# Designing a minibinder for an IS200/IS605 transposase

A tryptophan sits in a loop of the target, an IS200/IS605 family transposase from Limnoraphis, near a second loop rich in lysine and arginine. These loops and the neighboring strands form the site for a 70-residue helical minibinder. The structures and binding outcomes described here are computational predictions, not measurements.

Target sequence: MVLKLSARAVSDIKAHLVLVSKYRKKVFTDEMLTTIEAVINKNLEKNGCELIEFNGEPDHVHLLFQYLPQLQLSKLVNSIKTATSRVLSKQFETQLKEIYWGKKVVWSSSYYVSSCGGVTVERLKEYIEEQERPN

Starting binder: MKELIYRIIEILKENGNEEAYERLKNLVEEKELKDIMFLSSAIEIYEDYESGELSEEEFVYFLEDLIKSQ

Folding the sequences together gives this model.
């Protein structure tokens, strides 16, 4: 369990995000996936997030990351797609154009996201009890 | 899930492309289509075809490849 601090909160909030290639083509090589992970990791850090796990397949990526309560997930997802698409389209332009019949696309507009909290009822009770002690 | 895909490929039959329709129908019958993102991708291909972003040739190509990859 890794707790995160902001100005007003202690949190342990994780998201599981799945991004899928446009039309689910098996487009991602190992080199592309390495690039995607690096760009995602940097983007997450800029947004106060922490990448916990990354798994890449030829047609999709899975990532688990920790984030702060104030984060707007949909804006983060758009930021990730924009950043990775820019880098991939520049670095692998010829490969992507061949696969997509000249179209400049990388990601499906759809994505899957689910959130998970690591704080159990017992852990939360312990935390609340510690706060109740008067000095 | 298959029922929606059958409806999507029916446009090929309506356009007179019976060969592509039958080919894709047979592929769908052979597959277990369990992935929710598969359906989302199939719908995206259809919408891009309906909007004119994809030609019929491109629609068949991307949809067939999608189904085969399952």

Each trial mutates the incumbent, the best binder so far, and is judged against it.

## Facing the basic loop

Problem 1. What happens when D48T in helix 3 is combined with L66K in helix 4?

Solution. The pair is strongly disfavored by the calculation, which cannot place the variant reliably. In the incumbent, Asp48 forms a salt bridge with the target's Lys22 and a hydrogen bond with its Tyr23, while Leu66 rests against its Arg24. Removing an acid and adding a base plausibly both suit this positive loop poorly.

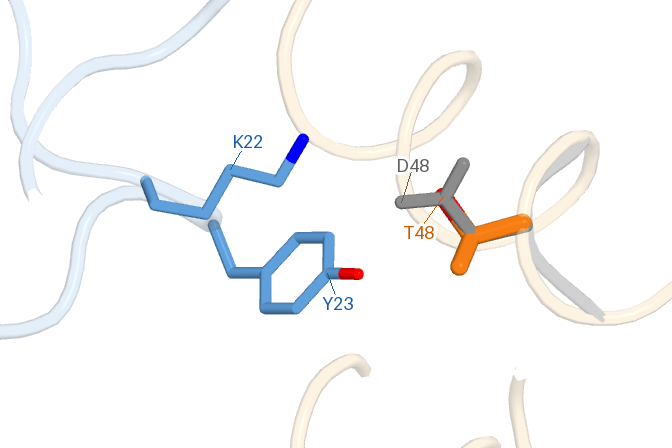
D48T near the target's Lys22 and Tyr23, with the variant laid onto the earlier pose; close-ups show old side chains in gray, new ones in orange and target residues in blue. Only one of the repeated predictions is pictured each time, with dashes for its possible hydrogen bonds; the description keeps to bonds found in a majority of the models.

Problem 2. How does D48E fare together with F62K and D65I in helix 4?

Solution. A much weaker binder is expected, with no dependable pose. Position 48 stays acidic, but Phe62 had nestled among the target's Tyr23, Lys25, Tyr100 and Trp101, and Asp65 had paired with that lysine. A positive charge in this aromatic cluster looks costly, though the trial cannot apportion blame.

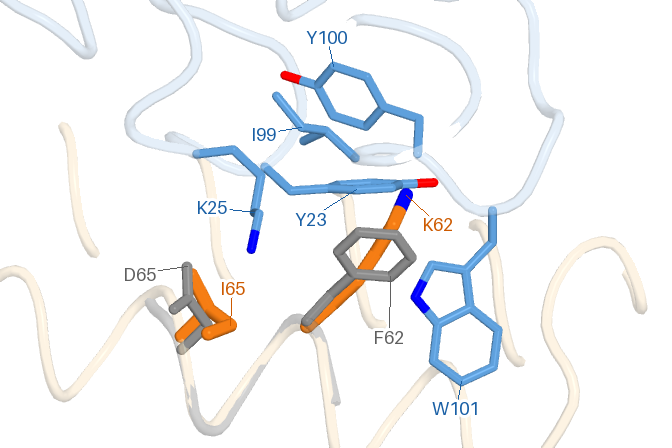
F62K and D65I, laid onto the earlier pose, near the target's Tyr23, Lys25, Tyr100 and Trp101.

## Helix 1 and the face of helix 3

Problem 3. What does I5V, which removes a methyl group from helix 1, do?

Solution. The calculation favors it, and it joins the incumbent. Neither isoleucine nor valine holds a lasting contact with the target, so the interface offers no explanation.

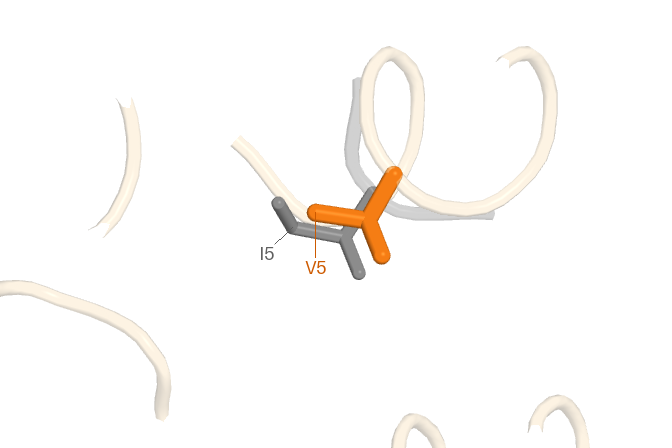
I5V, with no target residue near enough to draw.

Problem 4. How do S40N and E50A, both in helix 3, compare with the incumbent?

Solution. This variant is expected to be a stronger binder, and both mutations are kept. Ser40 only grazed the target's Ser110, whereas the longer Asn40 hydrogen-bonds to its Tyr112. The binder's Ile36 now meets that tyrosine too, and its Met37 gains the target's Arg24 and His60. Position 50 makes no steady contact either way, so asparagine is the likelier cause, although it is not tested alone.

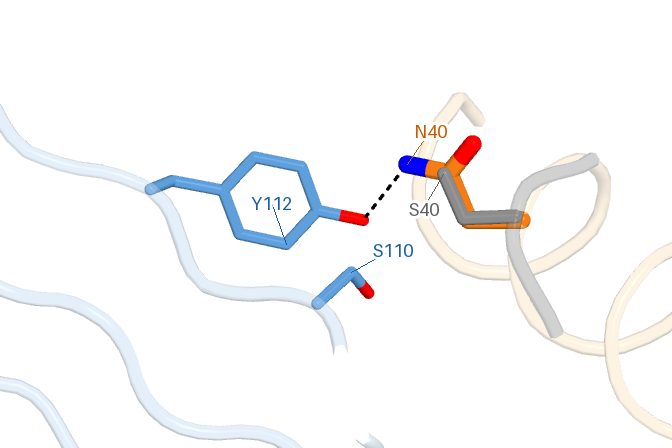
S40N beside the target's Ser110 and Tyr112.

Problem 5. What follows from M37Y, F38G and E44S, all in helix 3?

Solution. The set is disfavored by the calculation. Tyr37 keeps most of methionine's partners, exchanging the target's His60 for Val18. Position 38 only skims the target's Arg24 before and after, but glycine may loosen the helix. Glu44 had a salt bridge to the target's Lys22 and hydrogen bonds to its Ser108 and Ser109, and the short Ser44 loses them all.

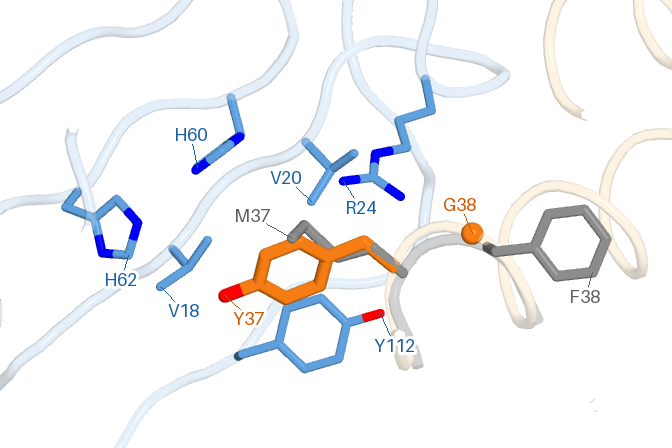
M37Y and F38G with the target's Val18, Val20, Arg24, His60 and Tyr112.

Problem 6. What about a large aromatic side chain in helix 3, through E44W alone?

Solution. Binding is expected to be weaker. Trp44 lies against the target's Ser109 and hydrogen-bonds to its Ser110, but gives up the Lys22 salt bridge and the hydrogen bonds glutamate made. Bulk apparently cannot replace a carboxylate that serves both lysine and serines.

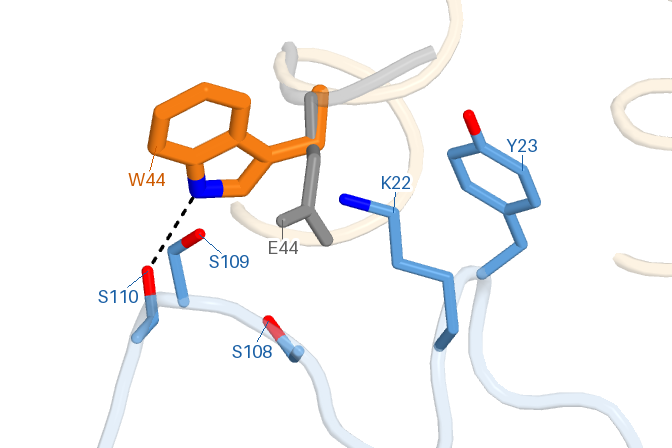
E44W among the target's Lys22, Tyr23, Ser108, Ser109 and Ser110.

## Between the tryptophan loop and the strands

Problem 7. How does the hydrophobic substitution E58I in helix 4 fare?

Solution. The calculation disfavors it heavily. Like glutamate, Ile58 touches the target's Trp101, but it cannot form the salt bridge to Lys103. The binder's Glu53 picks up a salt bridge to that lysine while losing its backbone hydrogen bond, and the binder's Leu54 parts from it. Binder Ser41 also leaves target Tyr23. Glu58 probably holds the lysine where its neighbors can use it.

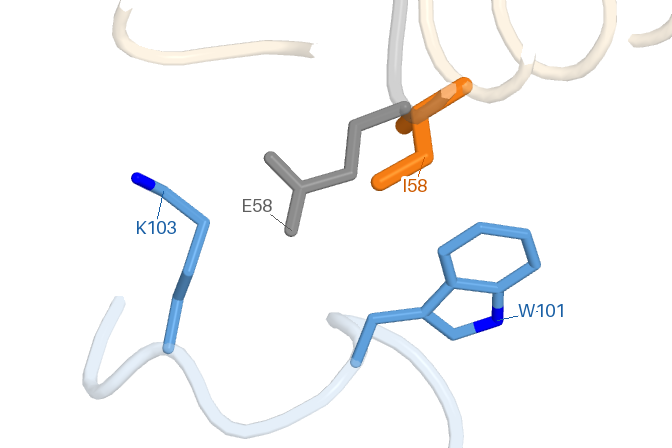
E58I next to the target's Trp101 and Lys103.

Problem 8. What results from E18K in helix 2 with M37I and N40F in helix 3?

Solution. The variant is expected to be a far weaker binder. Position 18 stays off the interface. Ile37 retains the target's Val20 and Arg24 but misses His60 and Tyr112, and Phe40 trades the Tyr112 hydrogen bond for contact with Ser110. The binder's Asp35 also loses its salt bridge to the target's Arg24. Although binder Leu33 reaches target Tyr112, the fit against the strands seems poorer.

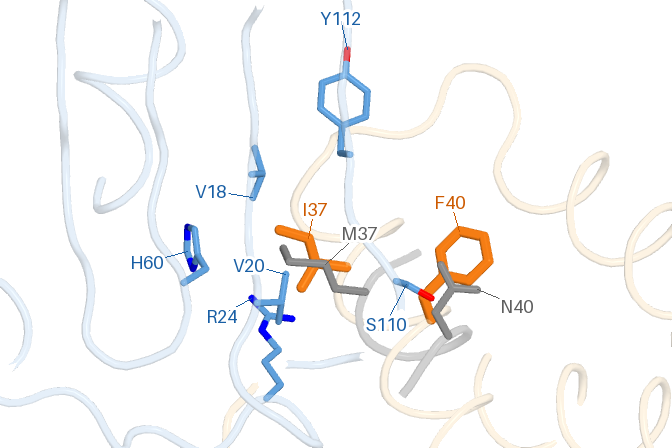
M37I and N40F facing the target's Val20, Arg24, His60, Ser110 and Tyr112.

Problem 9. What is the effect of I8M and I11V in helix 1 with I36M in helix 3?

Solution. These are favored by the calculation, and all three enter the incumbent. Positions 8 and 11 have no steady target partner. Where Ile36 leaned on the target's Tyr112, Met36 makes a backbone hydrogen bond with it. An unbranched side chain may let the helix settle differently, but the helix 1 mutations could equally matter.

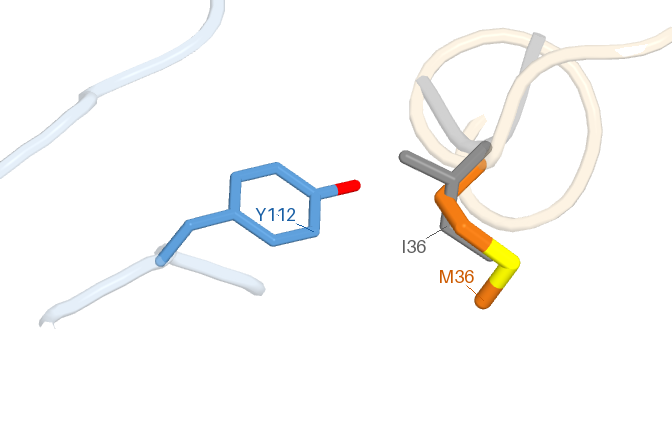
I36M beside the target's Tyr112.

## Along the loop residues of the site

Problem 10. How does D65L in helix 4 do by itself?

Solution. It is sharply disfavored by the calculation, and the docking becomes uncertain. Asp65 both touched the target's Lys25 and formed a salt bridge with it. Leucine has a similar shape but no charge, which suggests that the charge is what counts.

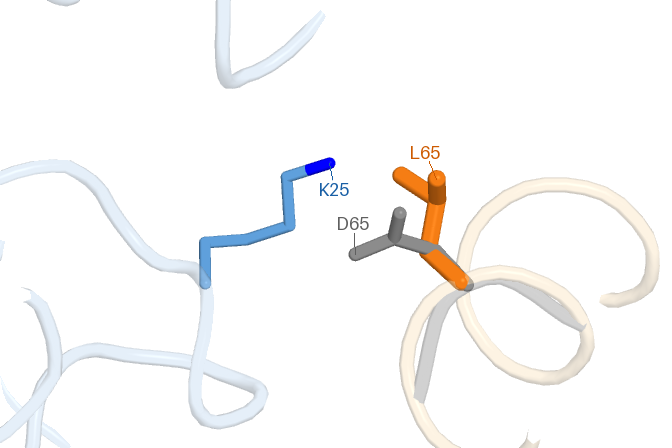
D65L, laid onto the earlier pose, near the target's Lys25.

Problem 11. What happens when D48Q puts an amide in place of an acid in helix 3?

Solution. A weaker binder is expected. Gln48 still touches and hydrogen-bonds to the target's Tyr23, but the Lys22 salt bridge disappears. The binder's Glu44 also slips from the target's Tyr23 and Ser108 surfaces, and its Glu53 loses the backbone bond to Lys103. Hydrogen bonding alone seems insufficient here.

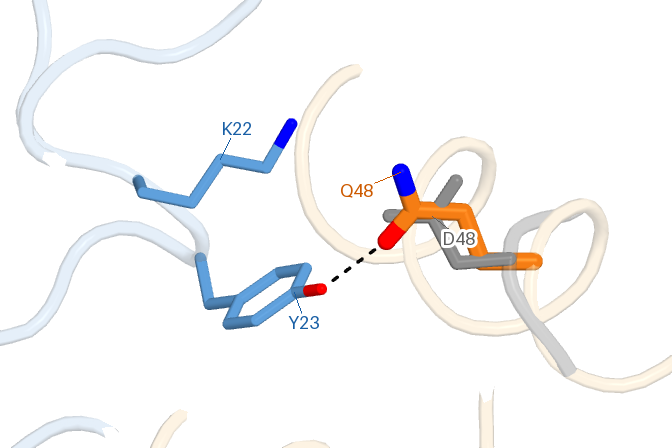
D48Q with the target's Lys22 and Tyr23.

Problem 12. How does D35Y, in the loop before helix 3, compare?

Solution. The calculation disfavors the mutation. Asp35 formed a salt bridge with the target's Arg24, and Tyr35 finds no lasting partner. The binder's Lys34 backbone and Gln70 now hydrogen-bond to that arginine, and its Leu33 meets the target's Tyr112, apparently without repaying the lost charge pair.

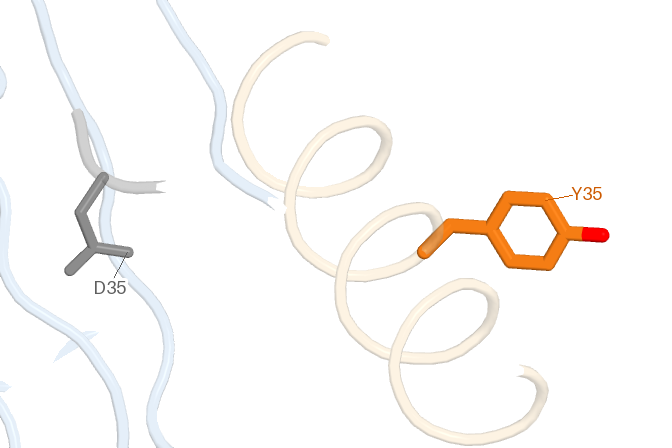
D35Y, with the old binder laid onto the new pose and no target residue near enough to draw.

Problem 13. What does L54Y do in the loop between helices 3 and 4?

Solution. Much weaker binding is expected. Tyr54 touches the target's Tyr23 and Lys103, just as leucine did, and some contacts appear elsewhere. However, hydrogen bonds vanish between binder Glu53 and target Lys103, and between binder Tyr61 and target Lys25. The larger ring may push its neighbors out of position.

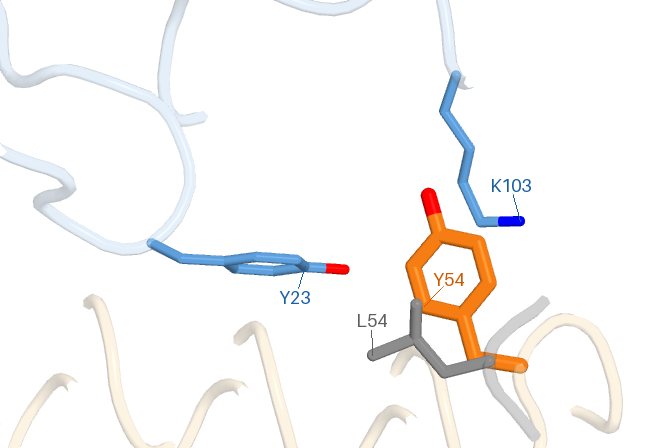
L54Y with the target's Tyr23 and Lys103.

Problem 14. How do E44V in helix 3 and Q70N at the binder's C-terminus fare together?

Solution. The pair is disfavored by the calculation. Val44 keeps only a contact with the target's Tyr23, dropping the bonds to Lys22, Ser108 and Ser109. Asn70 hydrogen-bonds to the target's Arg24, which glutamine merely brushed. As with serine and tryptophan at 44, losing the carboxylate is the probable cost.

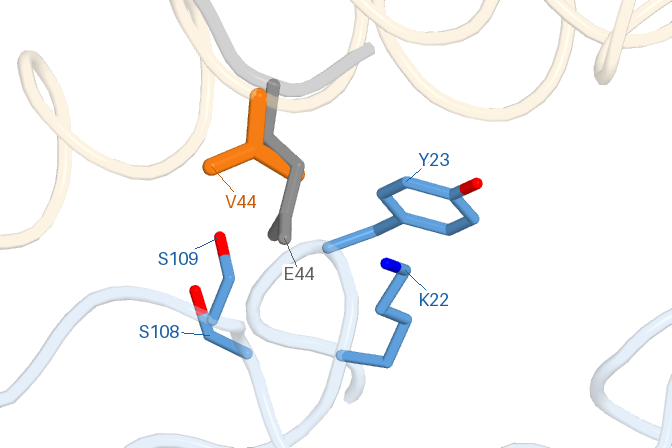
E44V near the target's Lys22, Tyr23, Ser108 and Ser109.

## Around Trp101, Arg24 and Tyr112 of the target

Problem 15. What comes of M36S in helix 3 with E58W and D65Q in helix 4?

Solution. The calculation strongly disfavors the combination. Ser36 lets go of the target's Tyr112, Trp58 touches its Trp101 without bridging to Lys103, and Gln65 scarcely reaches its Lys25. The binder's Met37 also shifts from the target's Arg24 and His60 toward Ser110 and Tyr111. The missing salt bridges are plausible causes, but their shares are unknown.

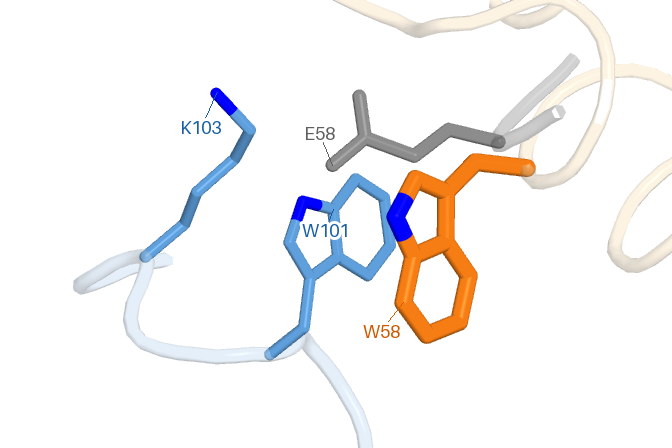
E58W beside the target's Trp101 and Lys103.

Problem 16. What about E58R together with D65E, both in helix 4?

Solution. This design is expected to bind more weakly. Glu65 preserves the salt bridge to the target's Lys25. Arg58 stays against the target's Trp101 but replaces attraction to Lys103 with a like charge, and the binder's Leu54 and Glu57 lose touch with Lys103 and Trp101, respectively. The charge reversal is the likelier culprit.

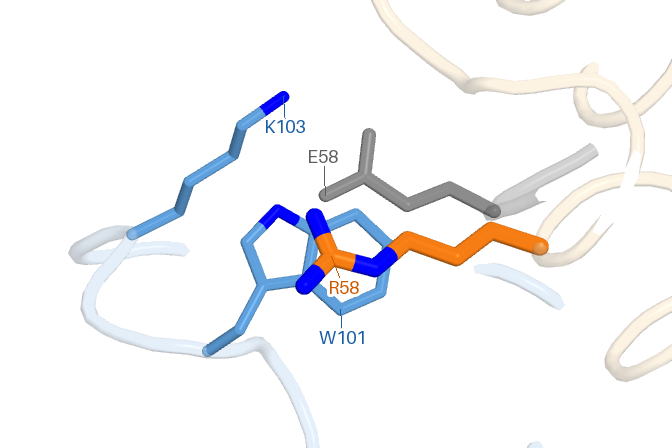
E58R with the target's Trp101 and Lys103.

Problem 17. What does E53Q change in the loop before helix 4?

Solution. The calculation finds little difference, and the incumbent stays. Both residues make a backbone hydrogen bond with the target's Lys103, which presumably does not need a charged side chain at 53.

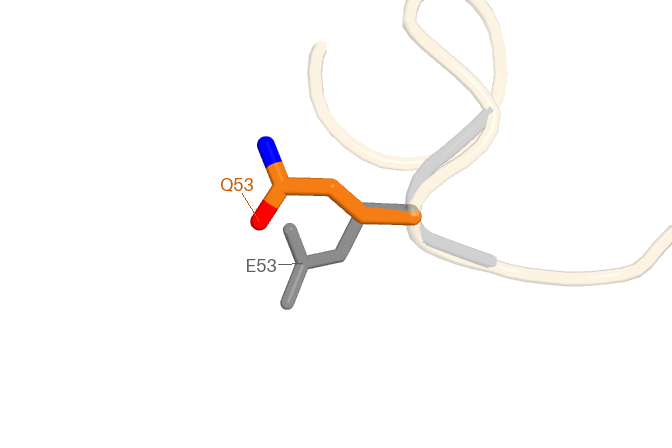
E53Q, with no target residue near enough to draw.

Problem 18. How does F38I in helix 3 perform?

Solution. It is expected to give a weaker binder. Ile38 sits more firmly against the target's Arg24 than phenylalanine did, but the binder's Met37 loses both that arginine and the target's His60. The new contact seems to come at its neighbor's expense.

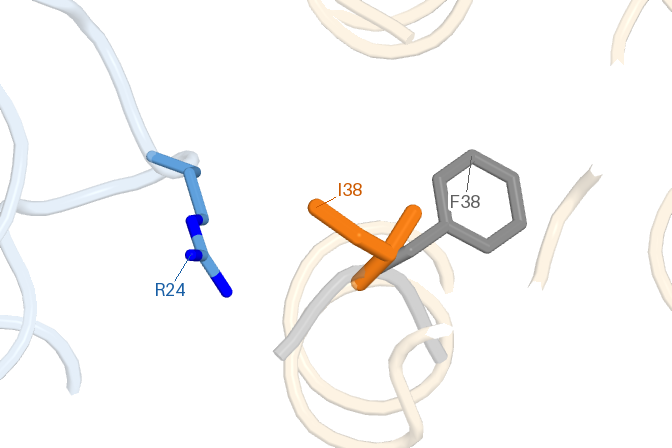
F38I next to the target's Arg24.

Problem 19. What results from M36Y in helix 3 with E58W in helix 4?

Solution. The calculation disfavors this pair. Tyr36 rests against the target's Tyr112 without the backbone hydrogen bond. Trp58 touches the target's Trp101 but lacks the Lys103 salt bridge, while the binder's Leu54 and Glu57 again lose Lys103 and Trp101, respectively. Every replacement tried at 58 keeps the tryptophan contact, which points to the acid as the missing ingredient.

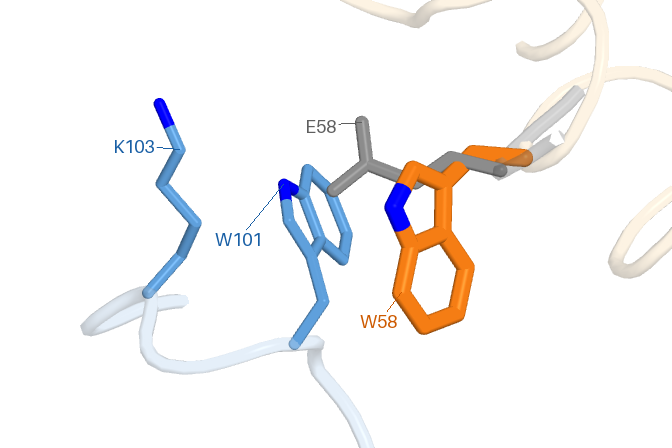
E58W near the target's Trp101 and Lys103.

## What the target wants

The best design is the incumbent from trial 9, carrying I5V, I8M, I11V, I36M, S40N and E50A. It is strongly favored over the start by the calculation, and its interface is predicted with confidence.

Final binder: MKELVYRMIEVLKENGNEEAYERLKNLVEEKELKDMMFLNSAIEIYEDYASGELSEEEFVYFLEDLIKSQ

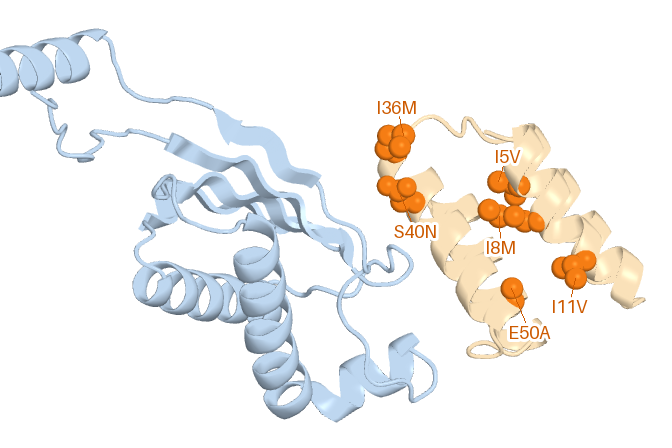
The final complex, with the target in pale blue, the binder in pale orange and side chains that differ from the start as orange spheres.

Above all, the predictions favor acids opposite the target's basic residues: binder Asp35 for Arg24, Glu44 and Asp48 for Lys22, Glu58 for Lys103, and Asp65 for Lys25. Single mutations support each, with the largest penalties at 58 and 65. The charge of binder Glu53, which binds through its backbone, appears dispensable.

Among these charges, the favored design sets Leu54 against the target's Tyr23 and Lys103, and Phe62 among its aromatic rings. Facing the target's strands, it uses flexible Met36 and Met37 and polar Asn40 around Tyr112. The evidence for binder positions 36, 37, 40 and 62 comes only from combined mutations.

The predictions argue against neutralizing or reversing the salt-bridging acids, enlarging binder Leu54 to tyrosine, or replacing binder Phe38 with isoleucine. A new contact is worth having only if the polar network around it survives.